Client: Which surface of the target does the binder cover?

Consultant: The target is the bacterial UPF0102 protein CEN88_357. The binder, a helical minibinder of 94 residues, covers a helix rich in lysine, arginine and leucine, along with nearby loops and the chain's tail. All structures here are modelled, and every effect on binding is a computed judgement of the interface, not a measurement.

Client: The target sequence is: MGDARKILGFRGEKRAVQFLVRKNYQILDQNLRLKFGEIDILAADGDDIVIVEVKTKTGDEMGNPLEQIDKKKRKKLLLLAREIYRLYPDRNIRIDAIGIEDNKIDHIKNAVGFE

The starting binder is: MSYLQRMYLALLAAVEIERGDEEVRRLYEKHREELERIRRVIESPDYDPNVVNKAAEDRLAKISDDLMEEADEEFARIFMAFFSGRGYRDLFLR

In silico complex, binder last:
Amino acid sequence: MGDARKILGFRGEKRAVQFLVRKNYQILDQNLRLKFGEIDILAADGDDIVIVEVKTKTGDEMGNPLEQIDKKKRKKLLLLAREIYRLYPDRNIRIDAIGIEDNKIDHIKNAVGFE
Amino acid sequence: MSYLQRMYLALLAAVEIERGDEEVRRLYEKHREELERIRRVIESPDYDPNVVNKAAEDRLAKISDDLMEEADEEFARIFMAFFSGRGYRDLFLR
Repeated sequence: MGDARKILGFRGEKRAVQFLVRKNYQILDQNLRLKFGEIDILAADGDDIVIVEVKTKTGDEMGNPLEQIDKKKRKKLLLLAREIYRLYPDRNIRIDAIGIEDNKIDHIKNAVGFE
Repeated sequence: MSYLQRMYLALLAAVEIERGDEEVRRLYEKHREELERIRRVIESPDYDPNVVNKAAEDRLAKISDDLMEEADEEFARIFMAFFSGRGYRDLFLR
């Protein structure tokens, strides 16, 4: 049997994609590998290109609020955003987070800001 | 502006804003001579912002990688604000 965290992550990502599609986001790519890491979901929200980090909870209370993505991951997401800007130079780039726990989905826009 | 010009200006803006940070000063000094060489490319009378200078872009990207990875998160946020044009927008809205 494979790693249970990997299976849980795949299911969480599928639920996040469905959630975003219902909110009229356009899904541009999934599991996009770049020099500094992987983007879970790349989407468009109108004129914004959105990097979406998906976090799946494993049954414990979510003690790490979405706006408190750890520092190492936040810097990696900012590096990824720079690379996305190279692909979409005329678009606004935004970094969102989606937290998934059982039947609940939390979507935080601009979870990693740079304004 | 070209991609090269945008990245160069964003790096300098972030370095200037974070000049009180010892690590940022160290990283800037580490790359100062190469940044000066890139400045000369951009300011050359022959520079054409519509023609991609891949070598200069690659060299600047490596400097940007080093600063964004080694400096604190605040540096990276400021760099991205200027690189994406949001920092310049604030100046223009006066």

What does the binder edit Glu69→Lys/Arg77→Leu do?

Consultant: It ranks far worse than the start, which remains the running best. Glu69, in the third helix, lay against the target's Phe36, and Arg77, in the fourth, against its Phe114. The variant has no reliable placement, though reversing a charge near the target's Lys75 plausibly hurts.

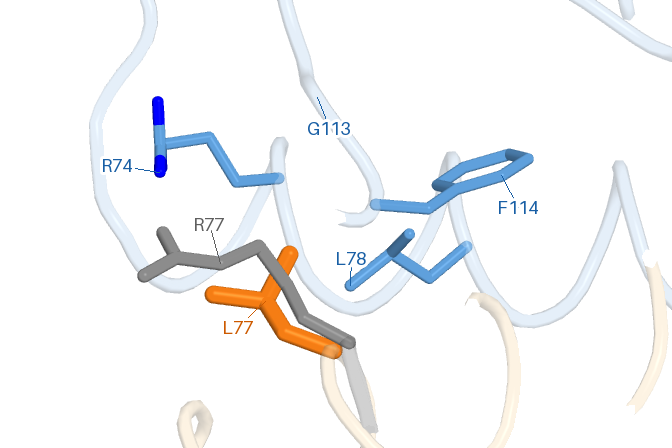
Arg77→Leu near the target's Leu78 and Phe114, with the old side chain gray, the new one orange and target residues blue. Dashes in these pictures mark polar contacts in a single prediction; the description keeps to bonds found in a majority of the models.

Client: And Ala76→Tyr/Ala81→Leu?

Consultant: The predicted effect is strongly negative. In the fourth helix, Ala76 rested on the target's Leu78, while Ala81 grazed its Phe114 and Glu115. No dependable arrangement emerges, perhaps because one or both larger side chains lack room.

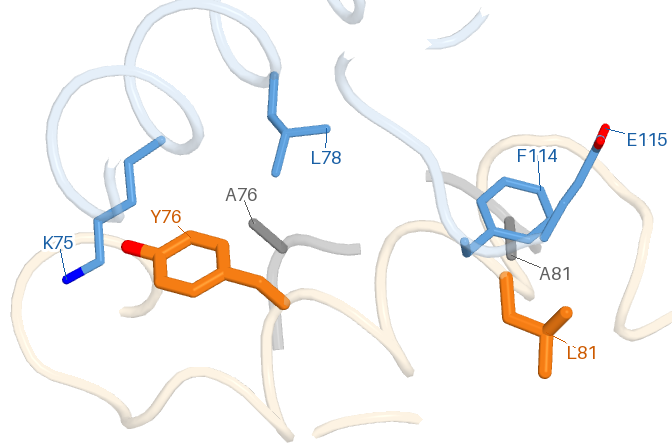
Ala76→Tyr/Ala81→Leu beside the target's Leu78, Phe114 and Glu115.

Client: What about Ala71→Gln/Phe83→Tyr?

Consultant: That scores below the running best. Loop position 71 keeps its backbone hydrogen bond to the target's Lys75. In the fourth helix, Phe83 touched the target's Arg82 and Tyr85, but tyrosine retains only Tyr85. Binder Glu57 also loses its salt bridge to the target's Arg86, so the added hydroxyl may shift the fit.

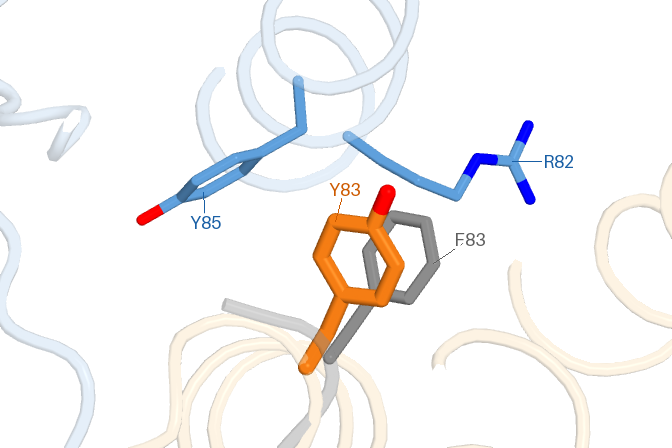
Phe83→Tyr with the target's Arg82 and Tyr85.

Client: How does Arg6→Tyr/Glu73→Gln fare?

Consultant: It ranks far worse. Arg6, in the first helix, leaned on the target's Tyr85. Glu73, in the fourth, formed a salt bridge with its Arg74, which neutral glutamine cannot do. That may matter, but the variant's position is too uncertain to tell.

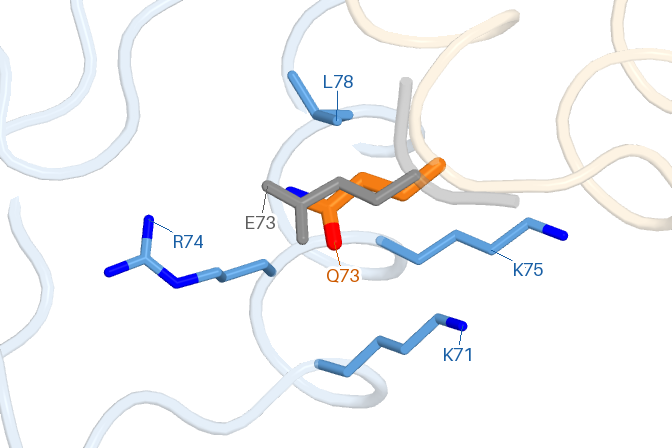
Glu73→Gln near the target's Lys71, Arg74 and Lys75.

Client: What happens with Glu57→Asp/Ser84→Asn?

Consultant: The predicted effect is negative. Ser84, in the fourth helix, hardly reached the target, whereas asparagine hydrogen-bonds to its Asn92 and Ile93 backbone. However, the shorter Asp57, in the third helix, gives up the bridge to the target's Arg86, and binder Ser64 loses its hydrogen bond to Arg82. Those losses may outweigh the gains.

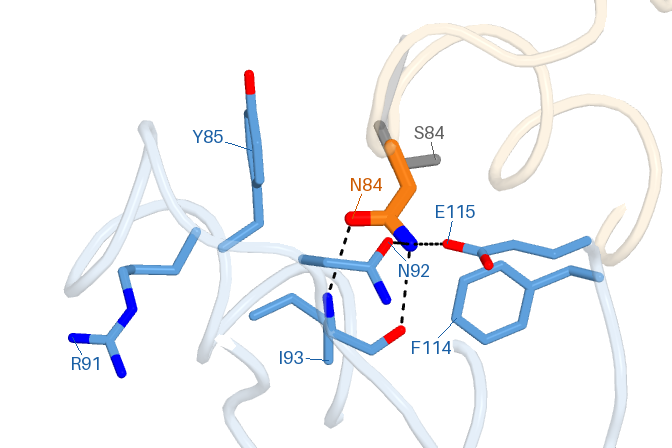
Ser84→Asn among the target's Asn92, Ile93 and Phe114.

Client: And Met7→Glu/Lys54→Phe?

Consultant: It scores level with the running best and is not kept. Glu7, in the first helix, turns a glancing contact with the target's Arg82 into a salt bridge. Phe54, in the third, removes a positive charge near the target's Arg86. Yet binder Glu57 loses its bridge there, possibly cancelling the benefit.

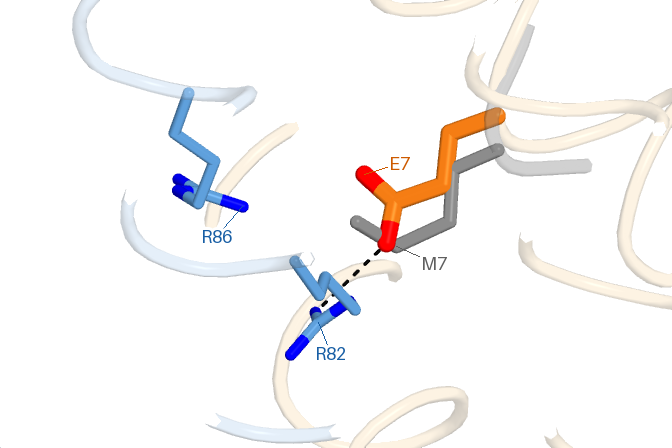
Met7→Glu facing the target's Arg82 and Arg86.

Client: What does Arg77→Ile/Ala81→Ser give?

Consultant: This step ranks better and becomes the running best. Isoleucine keeps position 77 against the target's Phe114, a natural partner for a hydrophobic side chain. Serine stays small while adding a hydrogen bond to that residue's backbone, and binder Arg86 gains a salt bridge to the target's Glu115. Either edit could be responsible.

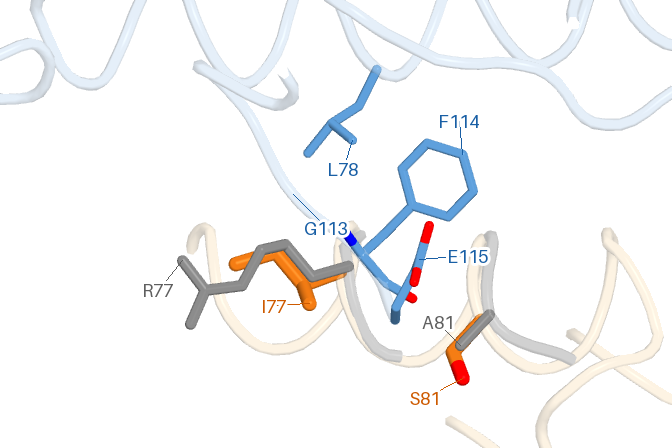
Arg77→Ile/Ala81→Ser alongside the target's Phe114 and Glu115.

Client: What about Glu73→Lys/Leu91→Arg?

Consultant: It scores far below the running best, with no trustworthy placement. Leu91, in the fifth helix, had no lasting target contact. Glu73 sat among the target's Lys71, Arg74 and Lys75, where lysine would probably be repelled.

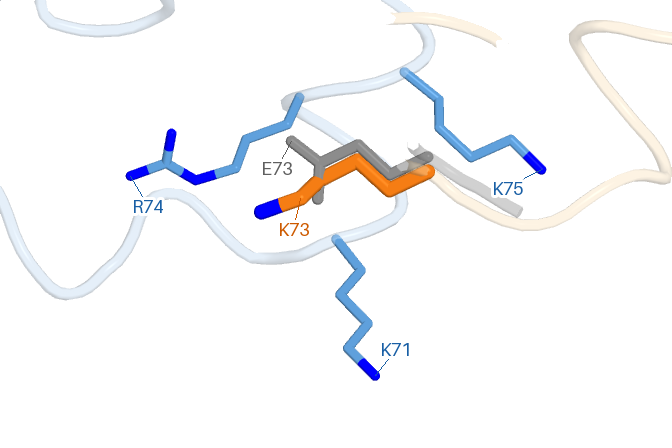
Glu73→Lys by the target's Lys71, Arg74 and Lys75.

Client: And Asp58→Tyr/Glu74→Arg?

Consultant: The predicted effect is positive, and both edits carry forward. Asp58, in the third helix, only brushed the target's Arg86. Neither Tyr58 nor the binder's new Arg74, in the fourth helix, holds a steady contact, and binder Lys62 now lies near the like-charged target Lys35. The contacts don't explain this gain.

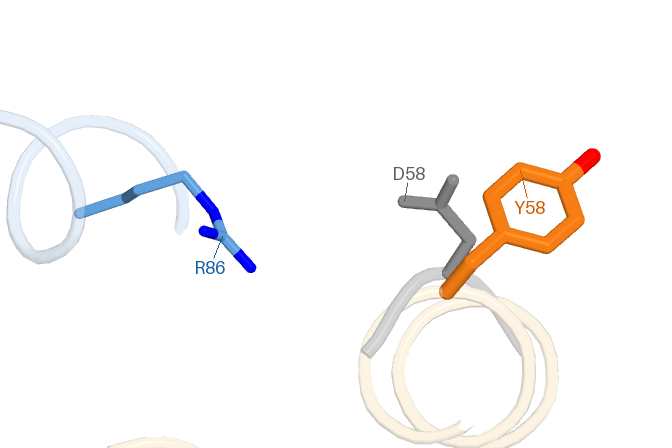
Asp58→Tyr near the target's Arg86.

Client: How does Glu73→Asn/Ile77→Leu compare?

Consultant: It ranks far worse. Asn73 hydrogen-bonds to the target's Lys71 backbone but forfeits the salt bridge to its Arg74, and binder Asp72 loses its bridge to Lys71. Leu77 still touches the target's Phe114 and also meets Leu78, so the lost charge pairs seem the likelier cause.

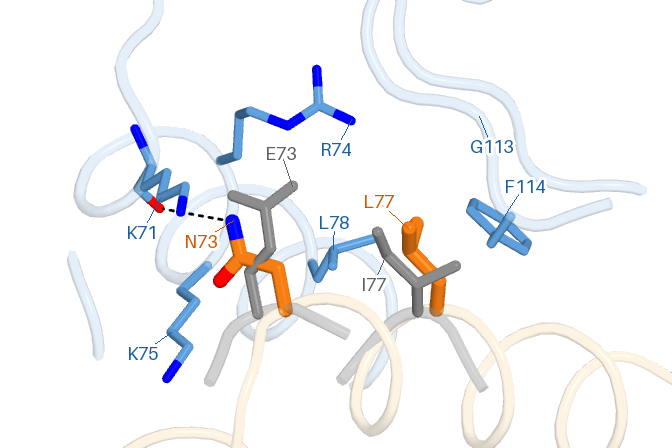
Glu73→Asn/Ile77→Leu with the target's Lys71, Arg74, Leu78 and Phe114.

Client: What about Lys62→Asn/Met68→Thr?

Consultant: That scores well below the running best. Both sit in the third helix. Asn62 removes the charge near the target's Lys35, but Met68 spanned its Leu78, Leu79 and Arg82, and threonine reaches only Leu79. A short, polar side chain probably leaves this greasy patch poorly covered.

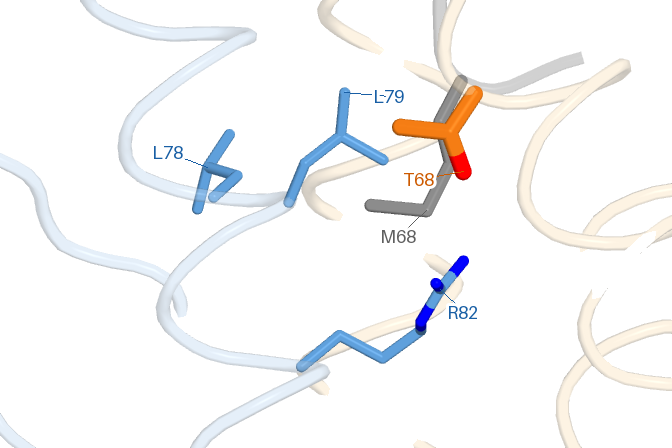
Met68→Thr against the target's Leu78, Leu79 and Arg82.

Client: And Glu73→Trp/Met80→Asp?

Consultant: The predicted effect is heavily negative, and the binder finds no convincing position. Met80, in the fourth helix, nestled among the target's Leu78, Ala81, Arg82, Tyr85 and Phe114. Aspartate would put a charge into that largely nonpolar pocket, while tryptophan removes the acid that paired with the target's Arg74.

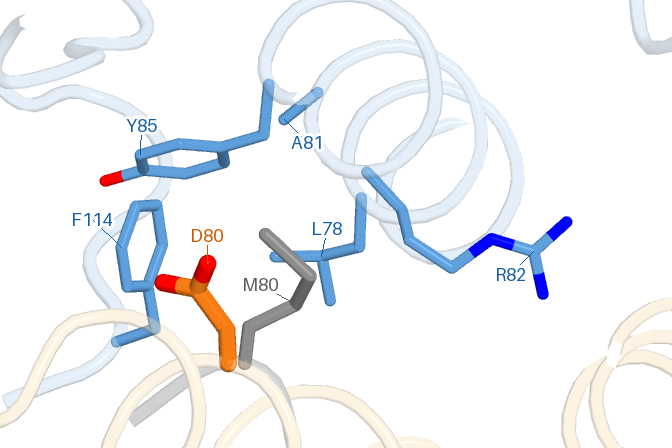
Met80→Asp laid onto the earlier design's pose, amid the target's Leu78, Ala81, Arg82, Tyr85 and Phe114.

Client: What does Glu73→Ser/Phe79→Val do?

Consultant: It ranks far worse, again without a reliable placement. Serine cannot replace the salt bridge to the target's Arg74, and valine may be too short to reach its Arg82 from the fourth helix as Phe79 did.

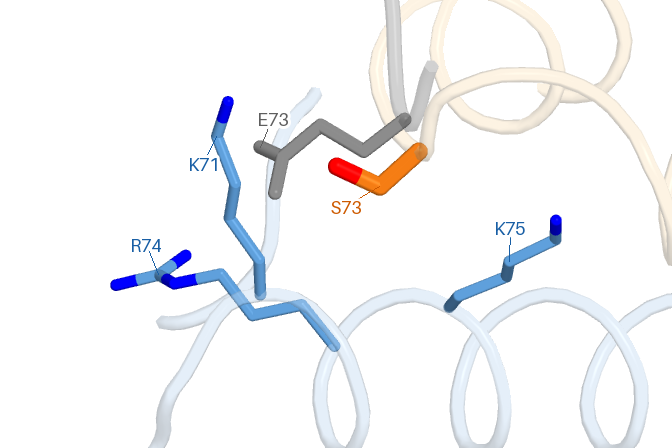
Glu73→Ser near the target's Lys71, Arg74 and Lys75.

Client: And Asn50→Ser/Phe83→Leu?

Consultant: This step scores above the running best and replaces it. Loop position 50 has no steady target contact either way. Leu83 keeps the target's Tyr85 and, like tyrosine earlier, lets go of Arg82. This time binder Tyr3 and Arg6 gain contacts with Tyr85, and Arg6 bridges to the target's Asp90, although binder Met80 and Ser64 shed some contacts. The smaller leucine may let the first helix settle closer.

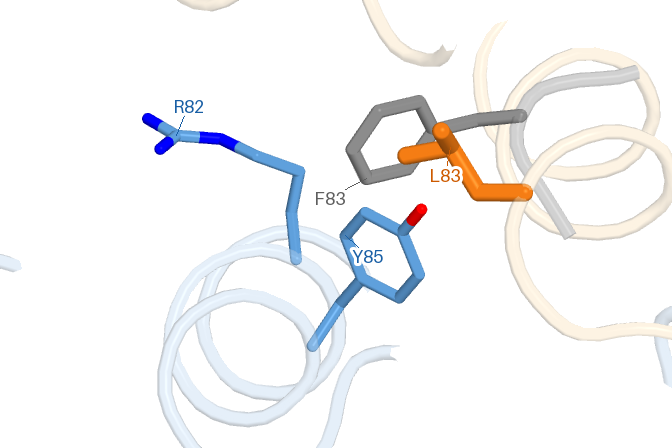
Phe83→Leu beside the target's Arg82 and Tyr85.

Client: How about Glu70→Ile/Met80→Asn?

Consultant: It falls far below the running best, and its placement is uncertain. Glu70, in the third helix, only skimmed the target's Lys75. Met80 lay against its Ala81, Arg82 and Phe114. Asparagine, like aspartate, is shorter and polar, and probably fills that pocket badly.

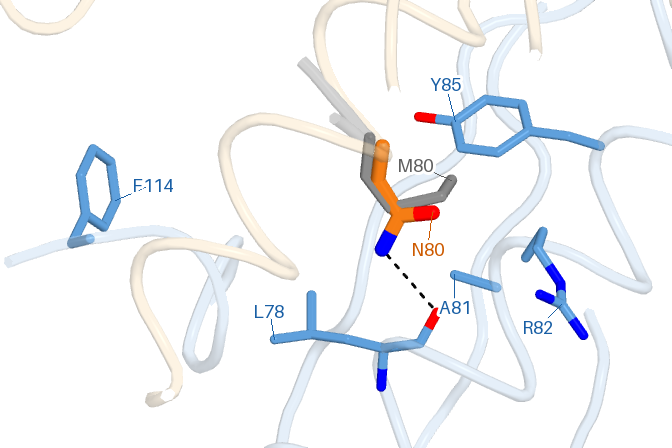
Met80→Asn among the target's Ala81, Arg82 and Phe114.

Client: And Ile77→His/Ser84→Asp?

Consultant: The predicted effect is sharply negative. His77 keeps the target's Leu78 but trades Phe114 for a hydrogen bond to the Gly113 backbone. Ser84 had come to bond with the backbone of the target's Arg91 and Ile93, and aspartate keeps only the Ile93 bond. Binder Ser81 loses its bond to Phe114, and binder Arg86 a bridge to the target's Asp48, suggesting that this whole edge is disturbed.

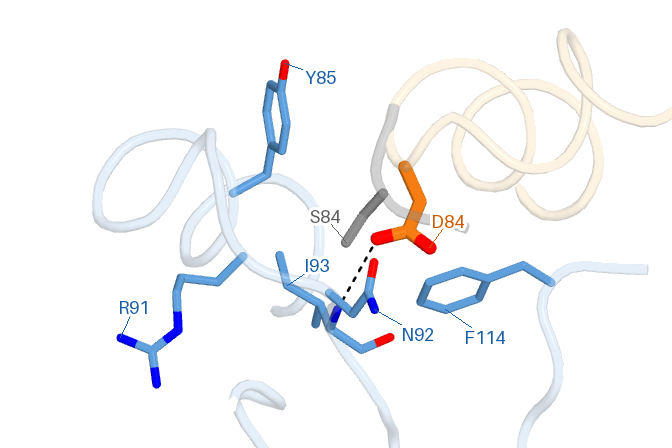
Ile77→His/Ser84→Asp near the target's Arg91, Ile93, Gly113 and Phe114.

Client: Which design is best overall?

Consultant: The one carrying Asn50→Ser/Asp58→Tyr/Glu74→Arg/Arg77→Ile/Ala81→Ser/Phe83→Leu. It ranks far better than the start, and its predicted interface is confident.

Its sequence is: MSYLQRMYLALLAAVEIERGDEEVRRLYEKHREELERIRRVIESPDYDPSVVNKAAEYRLAKISDDLMEEADERFAIIFMSFLSGRGYRDLFLR

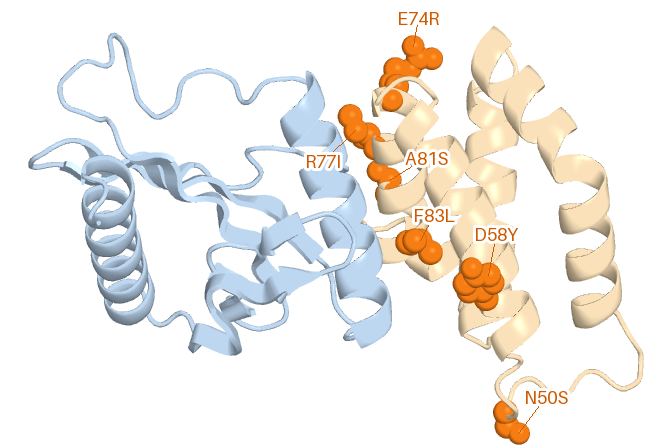
The whole final complex, with the target pale blue, the binder pale orange and side chains that differ from the start as orange spheres.

Client: So what does this target want from a binder?

Consultant: The predictions favor a hydrophobic core with acids around it, though the edits came in pairs, so individual roles are inferred. Binder Met68 and Met80 supply long nonpolar side chains, the first over the target's Leu78 and Leu79, the second against its Ala81, Arg82 and Phe114. Ile77 suits the target's Phe114, Leu83 its Tyr85, and Phe79 its Arg82.

For the target's positive charges, they favor binder Glu73 at Arg74, Asp72 at Lys71, Asp65 at Lys35 and Arg82, and Glu57 at Arg86. Binder Arg6 meets the target's Asp90, while the small Ser81 and Ser84 hydrogen-bond to exposed target backbone.

They disfavor replacing binder Glu73, since every variant doing so ranks far worse. Also best avoided are short polar residues at binder positions 68 and 80, bulk at 76 and 81 together, and new hydrogen bonds bought at the cost of existing salt bridges or nonpolar contact.